A protein surface that mixes exposed hydrocarbon with charged groups poses a double problem: a binder has to cover the nonpolar side chains without leaving the charges cut off from both water and a partner. The site considered here, on the DUF6378 domain-containing protein of Glaesserella parasuis, was such a surface, with leucine-rich helices bordered by loops bearing acidic and aromatic residues.

Target sequence: MTNIQQTIAQRGEQYGDFTDTAITAQKMKGLLFDDVPDDFYTPRQREALEMICTKLARISTGNDPSYEDNWRDIAGYAVLGGGLDDNRQ

Starting design, a 91-residue helical minibinder: STPEEAMERFLFHARRWMKAAERLKATPEEEERERRRLRRERAEADAKVQEVLEEMRRAAEDPGLSSETREEFRRLFIAASLLNAIAKAVR

Every structure and binding effect described here was computed rather than measured. Each variant was made from the best design so far, called the baseline, and compared with it.

## Variant 1: V90F

V90F was classified as affinity-reducing in the prediction. V90, on binder helix 3, had rested against target Y41 and L49, and the phenylalanine variant could not be placed reliably on the target. The ring may have been too large for that space.

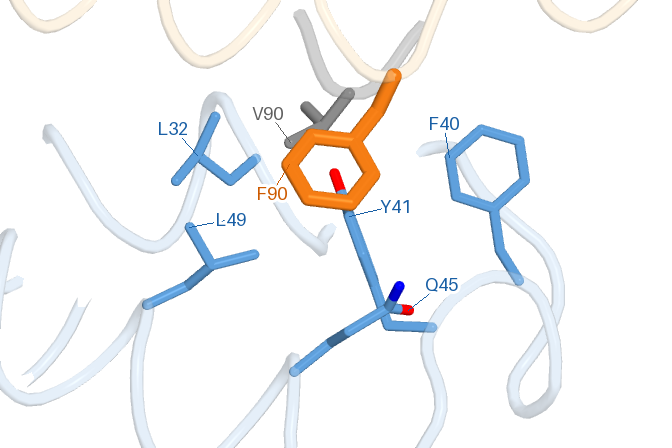
V90F is shown near target F40, Y41 and L49, with the old side chain gray, the new one orange and target residues blue. Only one of the repeated predictions is pictured each time, with dashes for its possible hydrogen bonds; only those that persist from model to model count as bonds in the text.

## Variant 2: L76Q/L82P

According to the prediction, L76Q/L82P bound far worse than the baseline. On helix 3, L82 had covered target L56 and W71, whereas L76 had only grazed target S60. No dependable complex emerged. Proline lacks the backbone NH that a helix uses for hydrogen bonding, making L82P the likelier cause, although it was not tested alone.

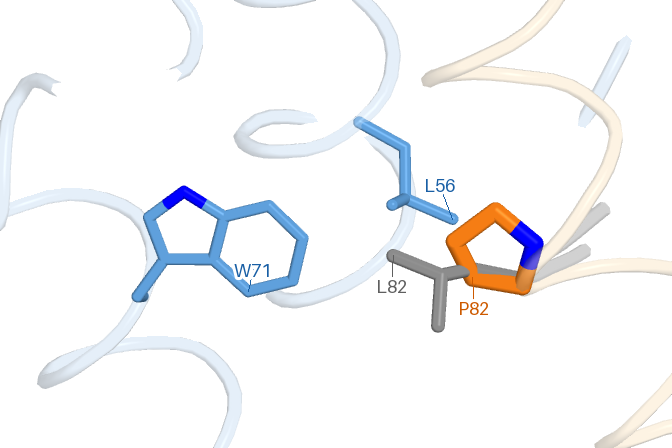
L82P is laid onto the earlier design's pose beside target L56 and W71.

## Variant 3: A14G

Per the model, A14G impaired recognition of the target. The methyl group of A14, on helix 1, had touched target L31, and without it the binding mode became uncertain. Lost contact or glycine's low helix propensity might explain the cost in this sequence. The starting design remained the baseline.

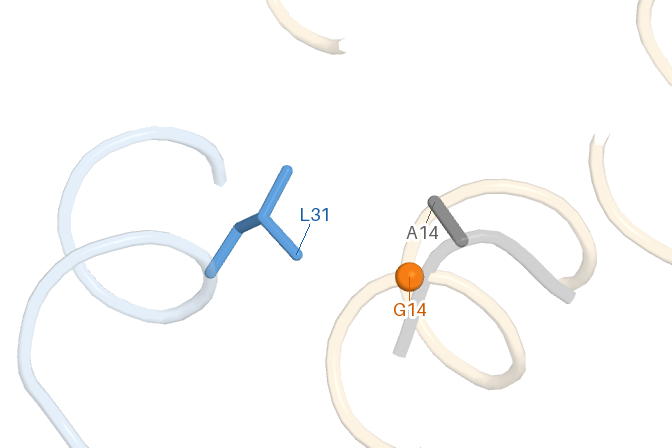
A14G is shown beside target L31.

## Variant 4: R15K/E22V

With R15K/E22V in place, predicted binding improved, and this variant became the baseline. On helix 1, R15 had contacted target L31 and formed salt bridges with target D34 and D35. Lysine kept the L31 contact and the D34 bridge. E22 had merely brushed target D35 and V36, whereas valine settled against target F40. Elsewhere, binder R91 lost its hydrogen bond to the backbone of target L32.

Replacing a carboxylate with hydrocarbon plausibly suited a loop that was both acidic and hydrophobic, but this comparison could not divide the credit between the substitutions.

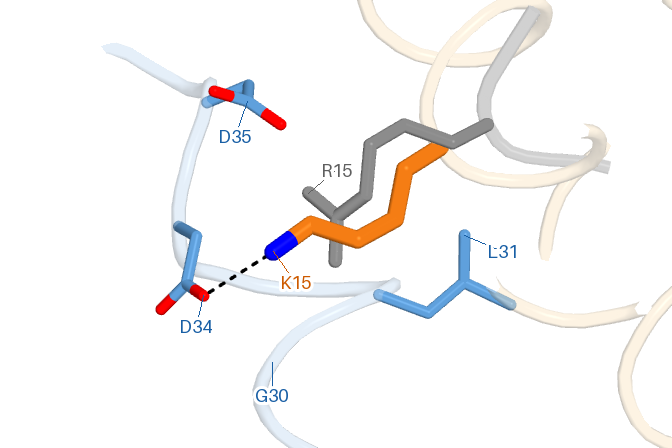
R15K is shown with target G30, L31, D34 and D35.

## Variant 5: A14V

The computed classification of A14V was strongly affinity-reducing. Alanine had fitted against target L31, but valine gave no credible bound arrangement. Its branched side chain probably needed more room than lay between helix 1 and the target.

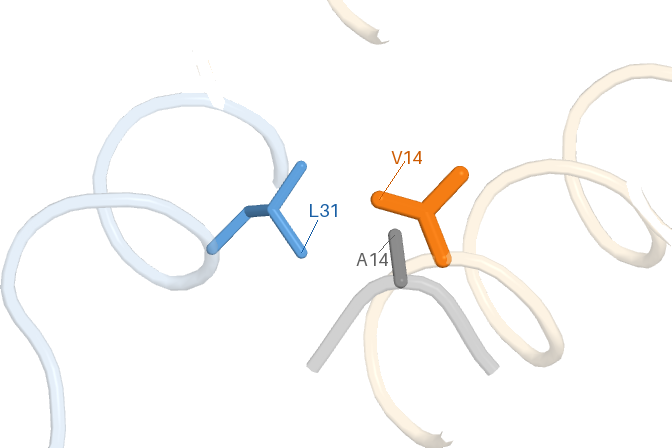
A14V is shown next to target L31.

## Variant 6: A14G

A14G, now combined with K15 and V22, was predicted to bind better than the baseline and was carried forward. Glycine scarcely reached target L31, on which alanine had rested, but binder K15 gained contacts with target G30 and D34. Binder R75 lost contact with target P65.

Removing the methyl group may have let helix 1 settle differently, a benefit perhaps available only after R15K/E22V. The same substitution had been unfavorable in the starting design, so its effect depended on the surrounding sequence.

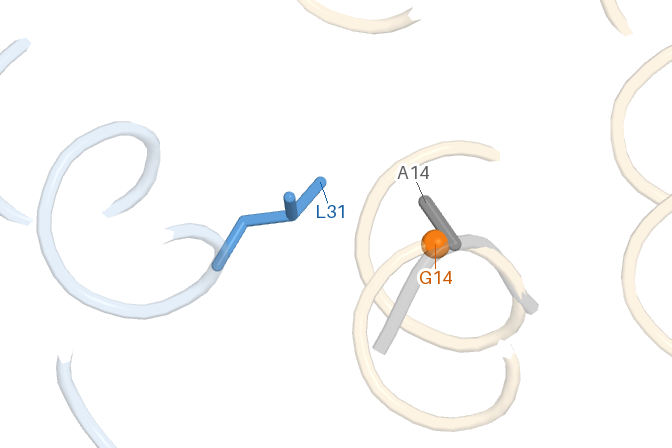
A14G is shown with target L31.

## Variant 7: V22E

In the model, V22E severely impaired recognition. Valine had lain against target V36 and F40, and restoring glutamate left no well-defined complex. A carboxylate would be costly to bury there and might also be repelled by target D35. This single reversal isolated the importance of V22 in the current baseline.

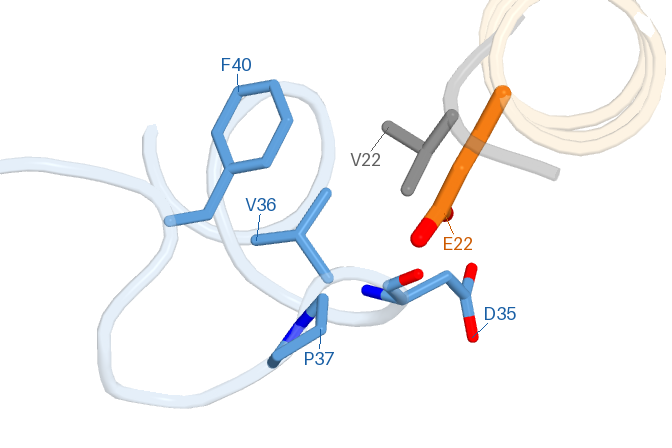
V22E is shown with target D35, V36, P37 and F40.

## Variant 8: M7F/K15T

With M7F/K15T on helix 1, the target was engaged far less well in the prediction. M7 had contacted target M28, while K15 had run along target G30 and L31 and paired with D34. The variant's position on the target was unresolved. Threonine could not supply the salt bridge, and a rigid ring may have fitted worse than flexible methionine, so either change could have been responsible.

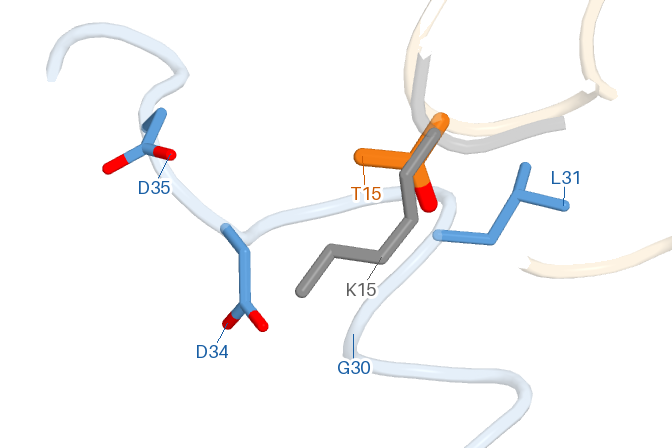
K15T is shown near target G30, L31, D34 and D35.

## Variant 9: E8D

E8D was classed as affinity-neutral by the calculation and was not retained. In the baseline, E8 on helix 1 made only marginal contact with target K27, whereas the shorter aspartate formed a salt bridge with it. Exposed ion pairs compete with water, which may explain why this one brought no clear benefit.

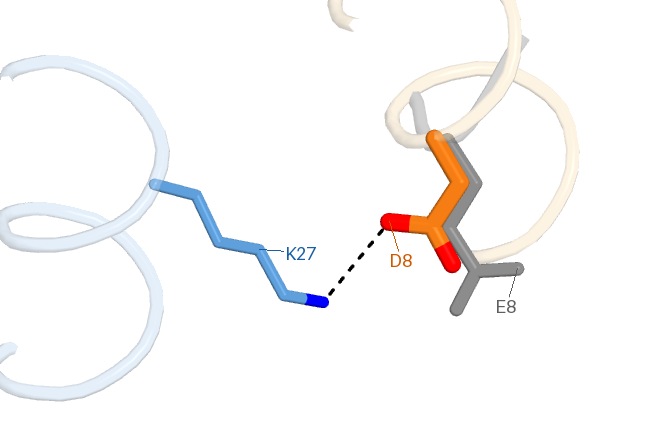
E8D is shown beside target K27.

## Variant 10: F10D/R74K

According to the prediction, F10D/R74K bound much more weakly than the baseline. F10, on helix 1, had covered target L31, while R74, on helix 3, had no persistent target partner. No trustworthy complex was obtained. Putting a charge against leucine seemed more damaging than exchanging one basic residue for another, though the effects were not separated.

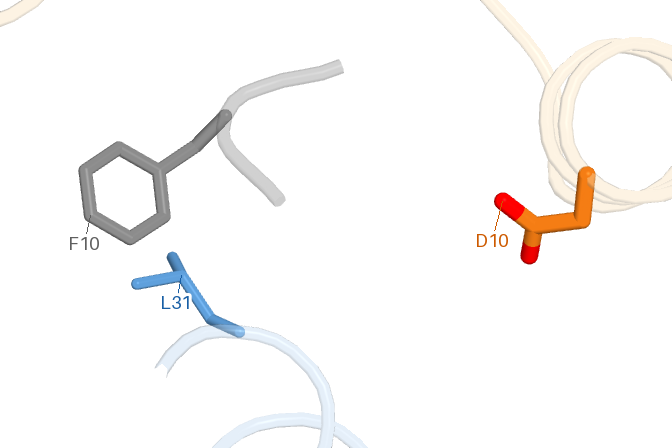
F10D is laid onto the earlier design's pose next to target L31.

## Variant 11: W17Y/V22R

Per the model, W17Y/V22R on helix 1 weakened recognition. Neither aromatic residue at position 17 made lasting contact with the target. Arginine at 22 kept valine's contact with target V36, gave up F40, and formed hydrogen bonds to target Y41 and the L32 backbone. Binder K15 and K19 lost their packing against target D34 and D35, respectively, while binder R75 regained target P65.

The new hydrogen bonds apparently did not repay the lost packing, although W17Y might also have altered the binder's own fold.

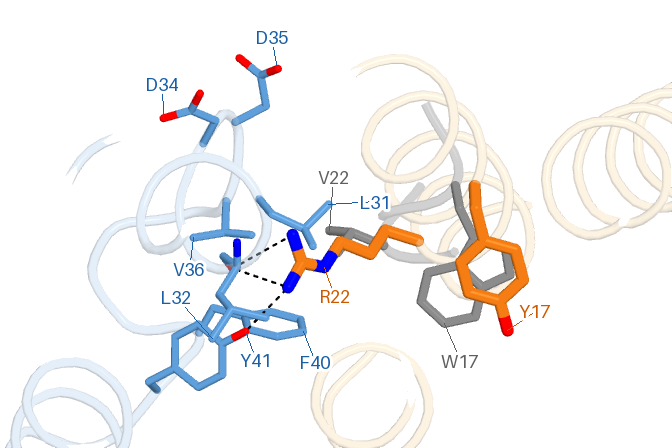
W17Y/V22R is shown with target residues including L32, V36, F40 and Y41.

## Variant 12: K19Y/R75L

With K19Y/R75L in place, modelled binding fell far below the baseline. K19, on helix 1, had lain against target D35. R75, on helix 3, had stretched across target I59, S60 and G62 and hydrogen-bonded to the S60 backbone. The variant had no reliable placement. Leucine's side chain could not donate that bond, and tyrosine removed a positive charge beside an aspartate, so both may have contributed.

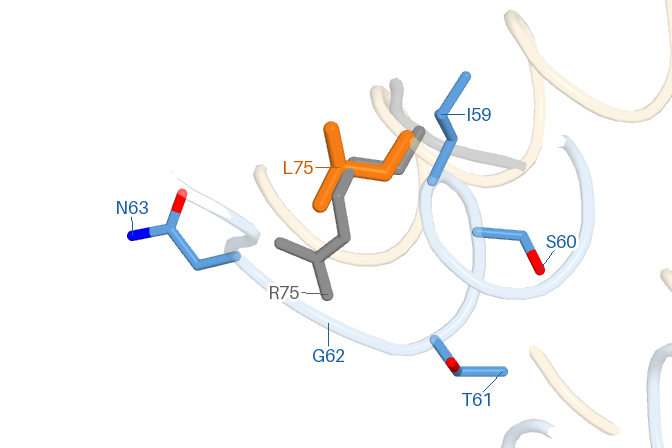
R75L is shown with target I59, S60, T61, G62 and N63.

## Variant 13: L11W

L11W was predicted to be affinity-reducing. On helix 1, tryptophan kept leucine's contacts with target K27 and L31 and also reached M28. However, binder M7 lost target M28, and binder K15 lost target G30. The bulky indole seemed to have gained its contact by displacing its neighbors.

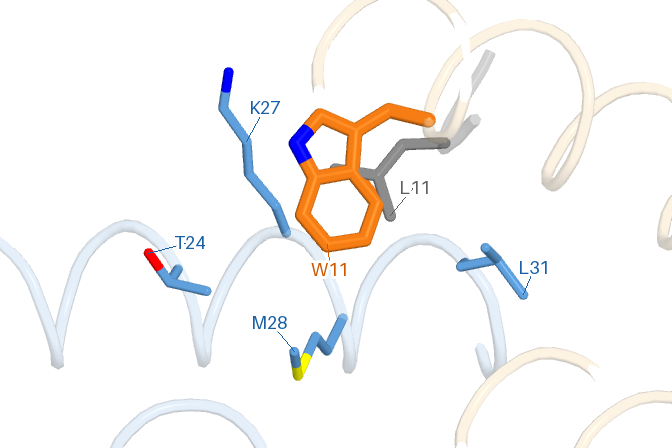
L11W is shown among target T24, K27, M28 and L31.

## Variant 14: R91A

The R91A variant bound better than the baseline, according to the prediction, and replaced it. At the binder's C-terminus, just beyond helix 3, arginine and alanine alike only skimmed target F40. The contacts did not explain the gain.

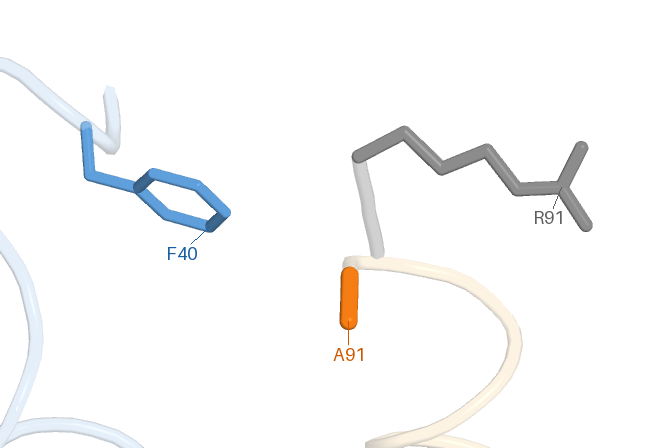
R91A is shown near target F40.

## Variant 15: K15I/A85N

The model indicated that K15I/A85N greatly impaired recognition. K15 had contacted target G30 and L31 and formed a salt bridge with D34, whereas A85, on helix 3, had no stable target contact. The variant's bound geometry was uncertain. Loss of lysine's charge and reach was a plausible cause, but asparagine could also have destabilized its helix.

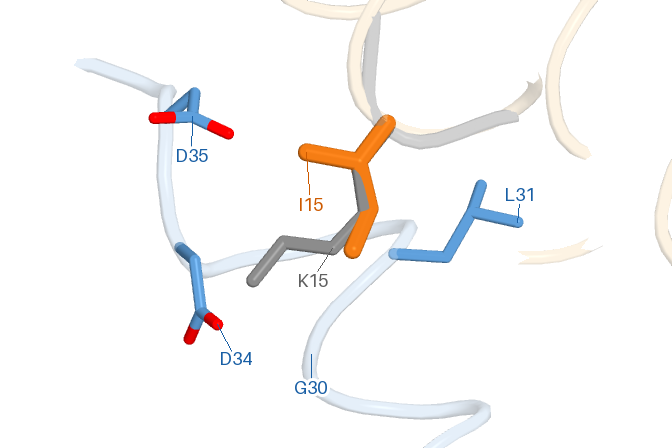
K15I is laid onto the earlier design's pose with target G30, L31, D34 and D35.

## Variant 16: G14I

With G14I in place, the target was expected to be engaged far worse than by the baseline. Glycine had hardly touched target L31, and isoleucine yielded no convincing complex. Together with A14V, this suggested that helix 1 passed too close to the target here to accommodate a branched side chain.

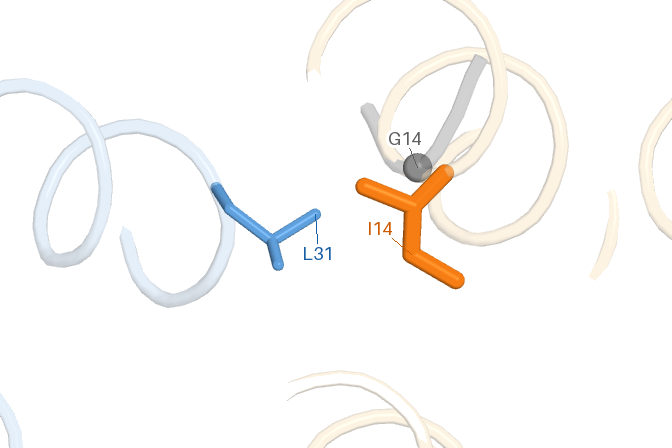
G14I is shown beside target L31.

## Variant 17: K15W

The prediction classified K15W as strongly affinity-reducing. Lysine had laid its methylene chain along target G30 and L31 and offered its ammonium group to D34, while tryptophan left the binding mode undetermined. This single substitution suggested that a bulky, neutral ring could not replace that combination of flexibility and charge.

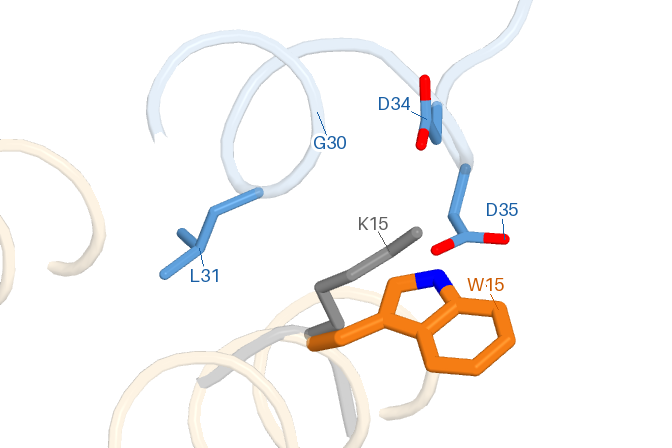
K15W is laid onto the earlier design's pose near target G30, L31, D34 and D35.

## The resulting design and its interface

The best design carried A14G/R15K/E22V/R91A. It was predicted to bind far better than the start, and its interface was modelled with confidence.

Final sequence: STPEEAMERFLFHGKRWMKAAVRLKATPEEEERERRRLRRERAEADAKVQEVLEEMRRAAEDPGLSSETREEFRRLFIAASLLNAIAKAVA

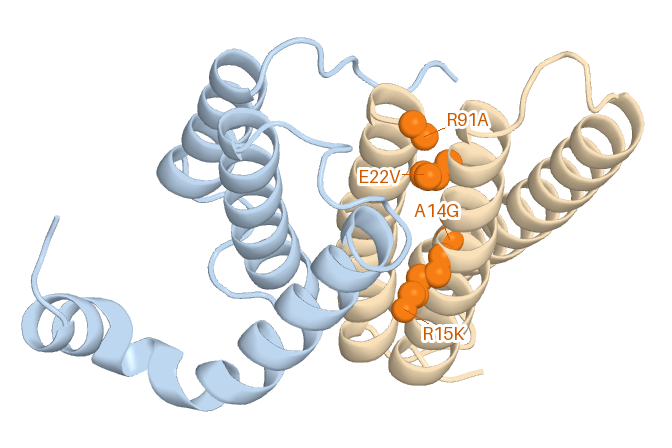
The whole final complex is shown with the target pale blue, the binder pale orange and the side chains that differ from the start as orange spheres.

The predictions favored a hydrophobic center with polar contacts around it. On binder helix 3, I78, A79, L82, L83 and I86 covered the patch formed by target M28, L31, L32, L56 and W71, while compact V90 met target Y41 and L49. On helix 1, nonpolar M7, F10 and L11 lay against target M28, L31 and K27, respectively. At the edges, binder R75 hydrogen-bonded to the target S60 backbone, binder K19 lay beside target D35, and either acidic residue served at position 8 opposite target K27. Of these positions, only 8, 11 and 90 were varied alone, so the other preferences were less certain.

The clearest preferences lay along helix 1. Position 14 called for a very small residue, with glycine favored once K15 and V22 were present. Position 15 suited a long, flexible, positive side chain facing target D34, and position 22 a compact hydrophobic one against target V36 and F40. Alanine was preferred to arginine at 91. The predictions disfavored branching at 14, large rings at 11, 15 and 90, and glutamate at 22. More tentatively, the paired substitutions argued against other charges facing nonpolar target residues and against proline within helix 3.